Nanobody variants against a C_GCAxxG_C_C family protein

The target was a C_GCAxxG_C_C family protein from Thermodesulfobacteriota.

Target sequence: MPVRSAVHSYTNERLNCAQSILKAFKERNDISSDEISAARKLGGGKADNGTCGALHSALRLLDDPEKKESVRKSFVEVAGSEQCREIRAQNLISCLQCVEVAARFLDKTDR

Starting nanobody, numbered sequentially along the chain: QVQLQESGGGLVQPGGSLRLSCAASGTISDFSLRGWYRQAPGKERELVASILFLGTTNYAESVEGRFTISRDNVKNTLYLQMNSLKPEDTAMYYCRDNLSNSWGQGTQVTVSS

Folding the sequences together gives this model.
């Protein structure tokens, strides 16, 4: 259950939101431990253009541009923005909730 | 389309407790953020608490530690347990489903001595 695993990692394993997504899909997407470690730098809104780290990792794990766009749109509908700064300012959804949302849409989408 | 119906509001003394319920029906998405909002007279509607399918939550600072949001995924029902109620909690409380932008009709909570 990758969605439960992502939430567990963020809550209990000291992984940030980007790392939590990568670890949860490690086996399915053949993700190395080095890649997970490197994603630590993406926490706190440090992903490209201030993108939420959970969303950034989810999009990175998809090959199909149409699937990427679908996940991005669906995430924004729930979170209100793809920008970490805007999500935090609106305070309608927590960082942990962003991990759950990103993981669920990634898991739903076929590769 | 999601239809939402709140219940459980009422009049209670300061320090008291209430439990609100929100029954959901229709086309229910596991991906939607469910939440409780409230609106006091003359104030903007504000988020009180929200929850996702696996139980991840967010709370307004003013209610954290006193209110608990939960959900029953079998009954498709959202709950708000409100403890240590204060006069400032007096408001109309609304249930919302984020993806469908659906709101319930509201249930009044009045905290008064």
């Amino acid at each position: 259950m990758p969605v439960r695993s992502a939430v567990h990692s963020y809550t209990n394993e000291r992984l940030n939101c980007a790392q939590s997504i990568l670890k949860a899909f490690k086996e399915r997407n053949d993700i190395s431990s080095d890649e997970i470690s490197a994603a630590r730098k993406l926490g706190g809104g440090k992903a490209d253009n201030g993108t939420c780290g959970a969303l950034h990792s989810a999009l990175r794990l998809l090959d199909d541009p149409e699937k990427k766009e679908s996940v991005r749109k669906s995430f924004v509908e729930v979170a209100g923005s793809e920008q970490c700064r805007e999500i935090r300012a609106q305070n309608l959804i927590s960082c942990l909730q962003c991990v759950e949302v990103a993981a669920r849409f990634l898991d739903k989408t076929d590769r | 389309q999601v239809q939402l119906q709140e219940s459980g509001g009422g009049l209670v003394q300061p320090g008291g407790s209430l439990r609100l319920s929100c029954a959901a029906s229709g086309t229910i998405s596991d991906f939607s953020l469910r939440g409780w909002y409230r609106q006091a007279p003359g104030k903007e509607r504000e988020l009180v608490a929200s929850i996702l399918f696996l139980g991840t939550t967010n709370y307004a600072e003013s209610v954290e530690g006193r209110f608990t949001i939960s959900r029953d995924n079998v009954k498709n029902t959202l709950y708000l347990q409100m403890n240590s109620l204060k006069p400032e909690d007096t408001a109309m409380y609304y249930c919302r489903d984020n993806l469908s932008n659906s709101w319930g009709q509201g249930t009044q909570v009045t905290v008064s001595s």

All structures and binding outcomes described here were computed predictions, not measurements.

Variant 1 made the change L54K in the binder's CDR2, and the modelled interaction became much weaker. Leu54 had rested against target Val3, Arg4 and Glu100, with a backbone hydrogen bond to Glu100. The lysine variant could not be placed reliably, perhaps because a positive charge near Arg4 was unfavorable. The starting design remained the reference, the best so far and the basis for further changes.

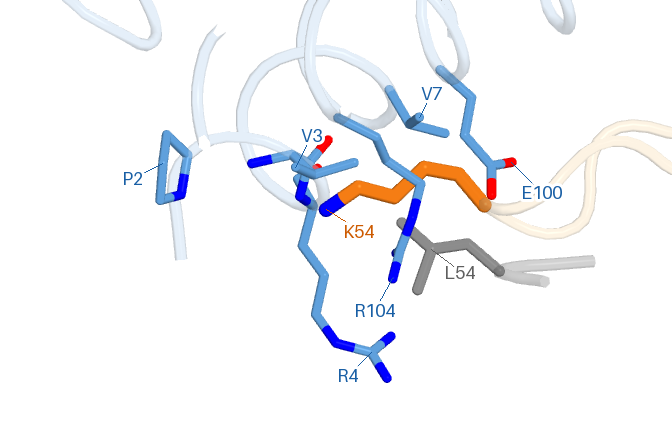
L54K laid onto the reference pose, with the old side chain gray, the new one orange and target residues, including Val3, Arg4 and Glu100, blue. Each close-up shows one of several predicted models, with close polar atoms joined by dashes; the discussion ignores those that don't recur across predictions.

Variant 2 carried N58H in CDR2 and strengthened the modelled interaction. Asn58 had touched target Ser94 and hydrogen-bonded to the backbone of Asn91. His58 kept these contacts, added a hydrogen bond to Asn91 and lay along the whole Asn91 to Ser94 loop. The ring's broader coverage probably outweighed the loss of binder Asp30's salt bridge to target Arg104 and some packing by binder Thr56. This became the reference.

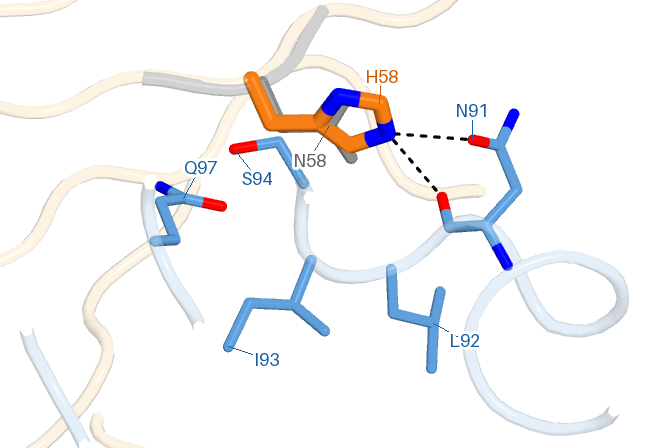
N58H beside target Asn91, Leu92, Ile93 and Ser94.

Variant 3 combined D30E and F31I in CDR1 with L54E, and the modelled interaction weakened greatly. No dependable pose emerged. Isoleucine removed the aromatic ring that had met target Arg104, Phe105 and Lys108, while Glu54 would have put a negative charge beside target Glu100. Either could have hurt, but the changes were not separated.

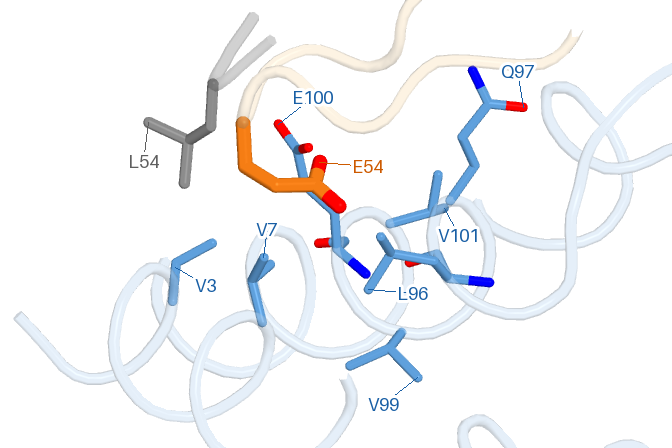
L54E laid onto the reference pose near target Val3, Val7 and Glu100.

With D30E and the CDR2 change F53Q, variant 4 gave a stronger modelled interaction. Glu30 only grazed target Arg104, as aspartate had. Gln53 kept phenylalanine's packing against Arg104 and its backbone hydrogen bond to target Glu100. The contacts therefore did not explain the gain. Both changes joined His58 in the new reference.

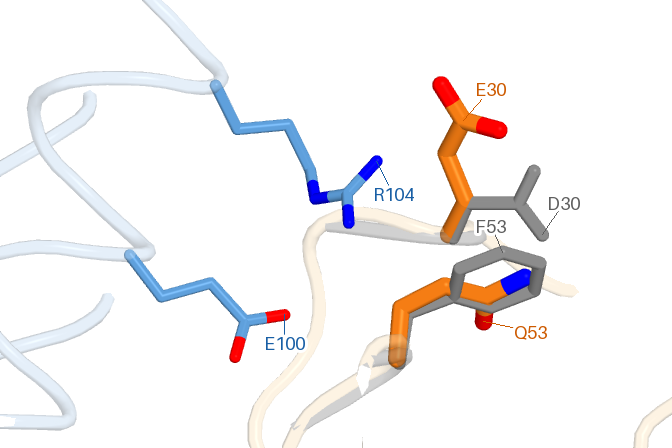
F53Q and D30E with target Glu100 and Arg104.

Variant 5 paired the reversion E30D with L54M, leaving the modelled interaction much weaker. Position 30 stayed marginal, and Met54 reached the same target residues as leucine, but binder Gln53 lost its backbone hydrogen bond to target Glu100. The more flexible methionine may have unsettled CDR2, although the reversion could also have contributed.

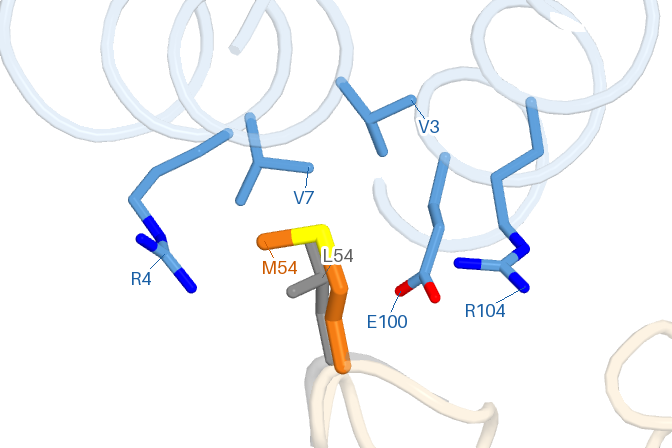
L54M among target Val3, Arg4, Val7 and Glu100.

In variant 6, T56I in CDR2 weakened the modelled interaction. Isoleucine extended the packing from target Val7 and Leu96 to Gln97 and Glu100, but lacked the hydroxyl to keep threonine's hydrogen bond to Glu100. Hydrogen bonds from binder Ser50 to target Leu92 and from binder Gln53 to Glu100 also disappeared. The extra packing apparently did not repay these losses.

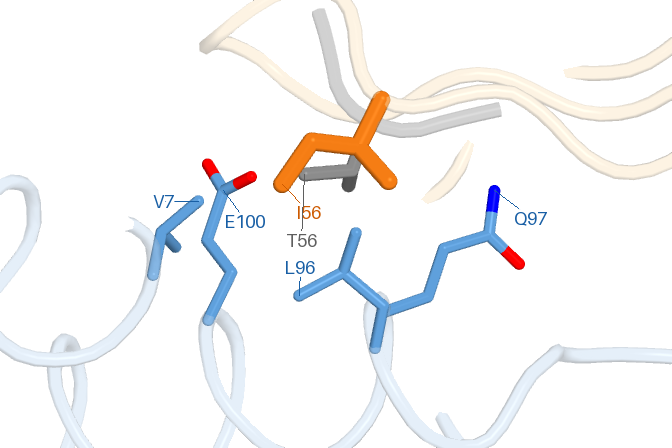
T56I with target Val7, Leu96, Gln97 and Glu100.

Variant 7 introduced S50R and L54T, both in CDR2, and the modelled interaction was far weaker. Ser50 had hydrogen-bonded to target Gln97 and the Leu92 backbone. Arginine may have been too bulky there, and threonine offered less nonpolar surface than Leu54, but without a trustworthy pose both explanations stayed tentative.

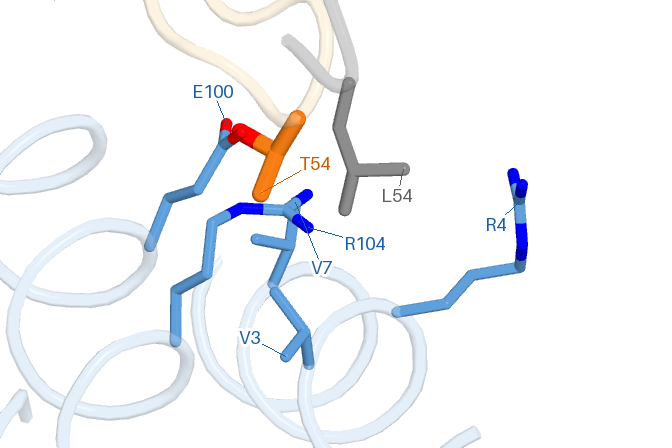
L54T laid onto the reference pose near target Val3, Arg4 and Glu100.

Variant 8 joined F31W to the CDR3 change L99H and sharply weakened the modelled interaction. Its placement was also uncertain. Tryptophan might have crowded Phe31's site on target Arg104, Phe105 and Lys108, or the more polar histidine might have been a poor substitute for leucine against target Glu77 and Val78. Variant 4 remained the reference.

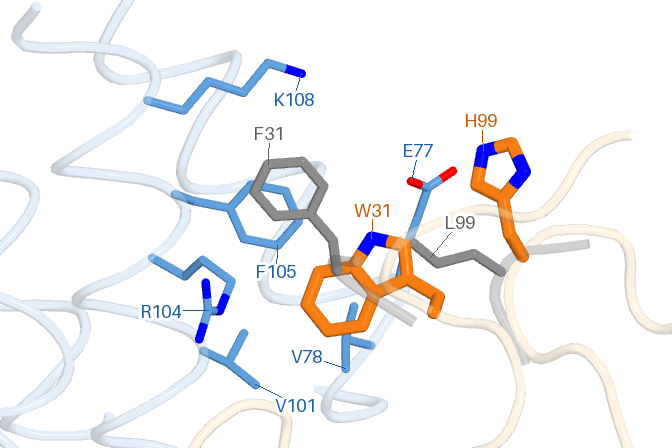
F31W and L99H laid onto the reference pose, with target Glu77, Val78, Arg104, Phe105 and Lys108.

Variant 9 brought together R34L in CDR1, T56I in CDR2 and N98T in CDR3, and the modelled interaction grew stronger. Position 34 had no consistent target contact before or after. Thr98 gave up asparagine's hydrogen bond to the target Glu77 backbone and only brushed Glu77 and Val78. Ile56 traded the hydrogen bond to target Glu100 for packing against Gln97. Binder Gln53 also lost its bond to Glu100, and Leu54 its contact with target Val3.

These contacts did not account for the improvement. Since T56I alone had been unfavorable, the benefit presumably depended on R34L, N98T or both, possibly through the shape of the binder's loops. All three changes were carried into the new reference.

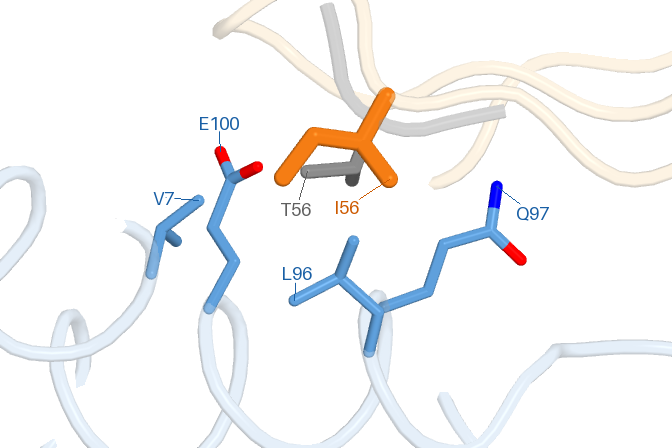
T56I in variant 9, beside target Val7, Leu96, Gln97 and Glu100.

Variant 10, with L33P in CDR1 and the reversion H58N, had a much weaker modelled interaction. Leu33 had leaned on target Ile93, whereas proline met Val78. Asn58 kept the hydrogen bonds to target Asn91 but no longer packed against Asn91 or Leu92. Binder Tyr59 gained a backbone hydrogen bond to Asn91, while Ser50 lost its backbone bond to target Gln97. The result agreed with histidine's earlier advantage, though proline may also have distorted CDR1.

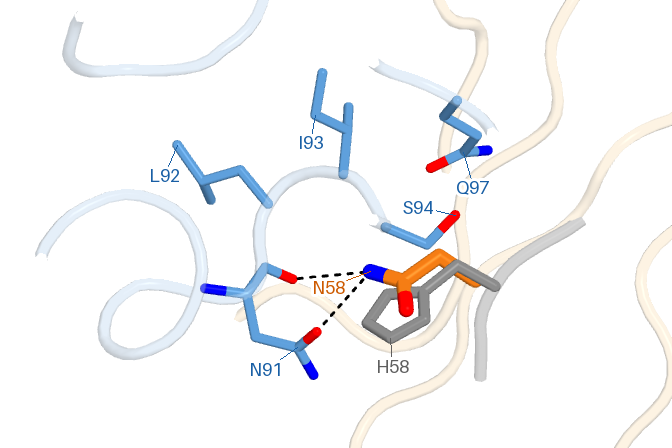
H58N along target Asn91, Leu92, Ile93 and Ser94.

The single change I56P in variant 11 made the modelled interaction weaker. Proline retained contact with target Leu96 and the backbone hydrogen bond to Gln97, but lost isoleucine's packing against Val7 and Gln97. Its compact ring probably covered too little of this helical surface. A salt bridge from binder Glu30 to target Arg104 and renewed contact between binder Leu54 and target Val3 did not compensate.

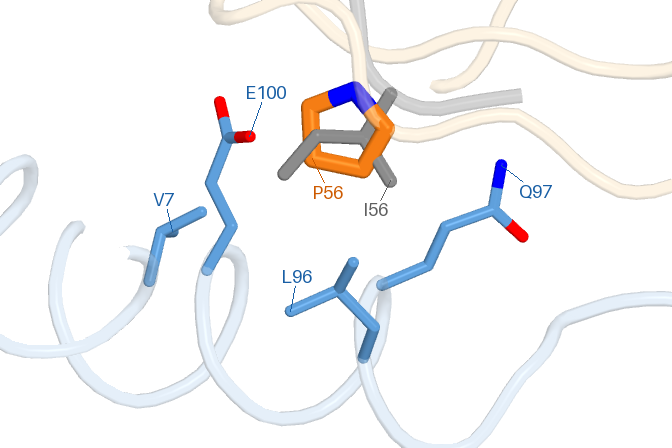
I56P with target Val7, Leu96 and Gln97.

Variant 12 carried only L52I in CDR2, and the modelled interaction weakened greatly. Leu52 had sat against target Gln97, Glu100 and Val101, and isoleucine no longer reached Val101. Binder Ser50 also lost its hydrogen bond to the target Leu92 backbone, and binder Leu99 its contact with target Glu77. The two side chains are equal in size, so the branch position seemed to matter.

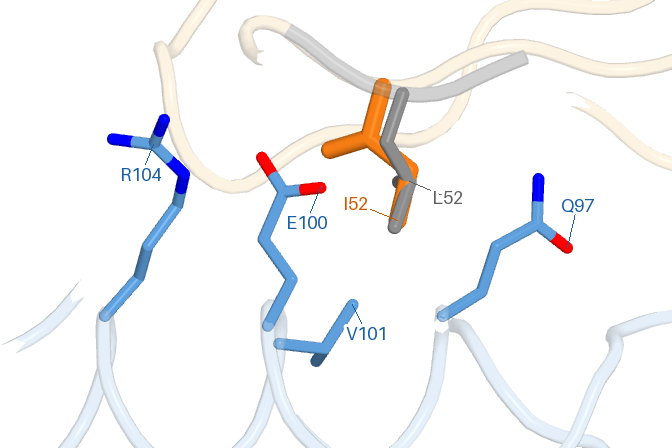
L52I facing target Gln97, Glu100 and Val101.

In variant 13, F31M, T98R and L99I together made the modelled interaction far weaker. Met31 kept phenylalanine's partners. Arg98 packed against target Val78 and hydrogen-bonded to its backbone, while Ile99 held Val78 but lost Glu77. Elsewhere, binder Leu54 gained target Val7, but Leu33 left target Ile93 and Ser50 lost its bond to target Leu92. The new contacts may have come at the expense of overall fit, with no single change identifiable as the cause.

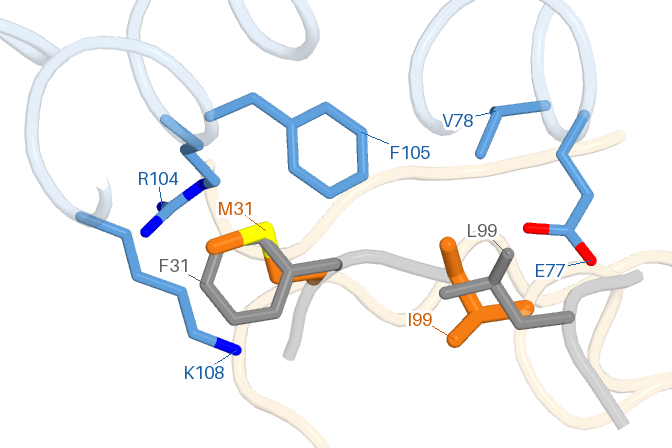
F31M and L99I with target Glu77, Val78, Arg104, Phe105 and Lys108.

Variant 14 altered CDR2 with I51Q, L52A and I56V, and the modelled interaction became much weaker. Position 51 remained peripheral. Ala52 lost target Val101 and scarcely reached Gln97 and Glu100, while Val56 lost target Val7. Binder Ser50's bond to target Leu92 disappeared again. The smaller side chains probably left the interface underfilled, despite new backbone hydrogen bonds from binder Glu30 and Gln53 and added packing by Leu33.

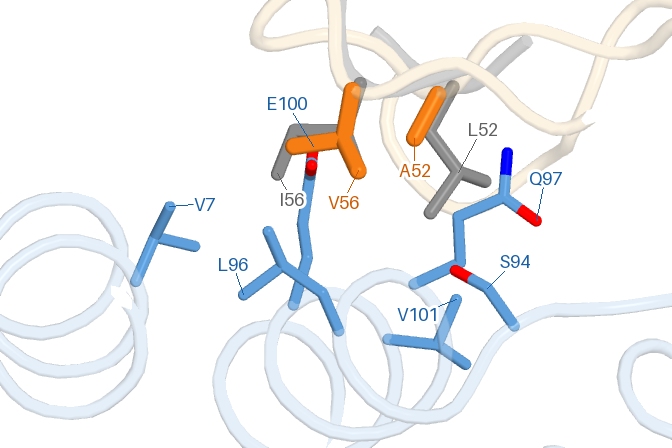
I56V and L52A with target Val7, Leu96, Gln97, Glu100 and Val101.

With E30N, S50P and I56T, variant 15 showed a far weaker modelled interaction. Asn30 stayed at the fringe, and Thr56 regained the hydrogen bond to target Glu100 while giving up packing against Gln97. Pro50 kept the backbone bond to Gln97 but lost serine's other hydrogen bonds, to Gln97 and target Leu92. Losing the serine hydroxyl was a plausible cause, though it was not tested alone.

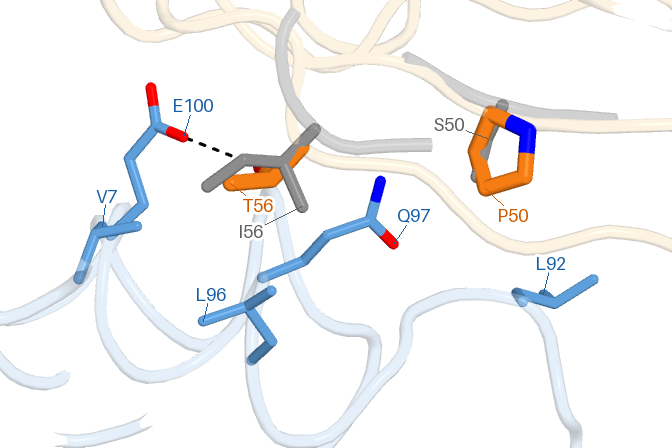
I56T and S50P with target Leu92, Leu96, Gln97 and Glu100.

Variant 16 combined L33K with L52P, and the modelled interaction weakened sharply. No reliable complex was predicted. Lysine put a charge where leucine had met the nonpolar target Ile93, and proline replaced the leucine lying on target Gln97, Glu100 and Val101 while restricting the backbone. Either change could have disrupted the fit.

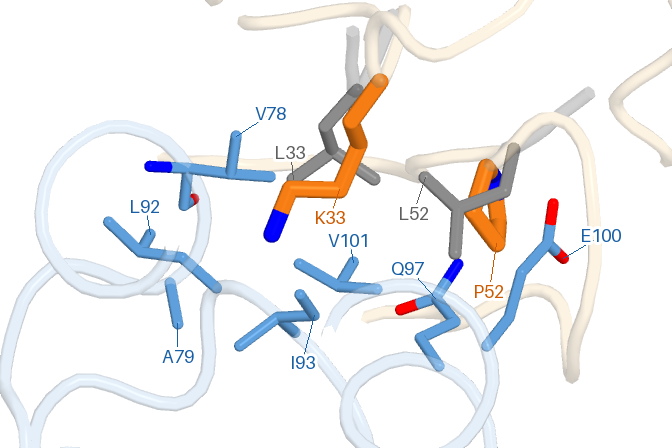
L33K and L52P laid onto the reference pose near target Ile93, Gln97, Glu100 and Val101.

The best design overall was variant 9, which differed from the start by D30E, R34L, F53Q, T56I, N58H and N98T. Its modelled interaction was much stronger than the starting design's, and its interface was predicted with confidence.

Final sequence: QVQLQESGGGLVQPGGSLRLSCAASGTISEFSLLGWYRQAPGKERELVASILQLGITHYAESVEGRFTISRDNVKNTLYLQMNSLKPEDTAMYYCRDTLSNSWGQGTQVTVSS

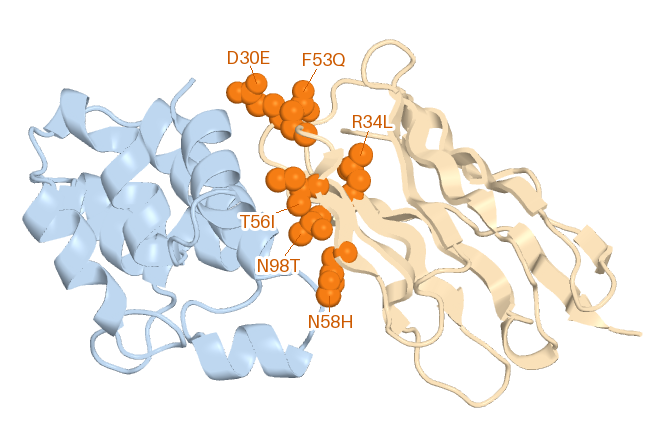
The whole final complex, with the target pale blue, the binder pale orange and side chains that differ from the start as orange spheres.

The predictions favored a binder whose CDR2 covered the target helix around Gln97, Glu100 and Val101 and the loop preceding it. Single changes gave the clearest preferences: leucine over isoleucine at binder position 52 to reach target Val101, leucine over lysine at 54 beside target Arg4, and histidine over asparagine at 58 to span target Asn91 to Ser94. Position 56 accommodated threonine or isoleucine against target Val7 and Leu96, with isoleucine succeeding only alongside R34L and N98T.

Less directly, the combined changes supported a small hydrogen-bonding serine at binder position 50, phenylalanine at 31 against target Arg104, Phe105 and Lys108, and leucines at 33 and 99 against target Ile93 and Val78, respectively. The predictions disfavored every variant that replaced binder Phe31, Ser50, Leu52, Leu54 or Leu99, or that put proline at a contact position. They pointed toward preserving these side-chain shapes and keeping new charges away from the contacting leucine positions.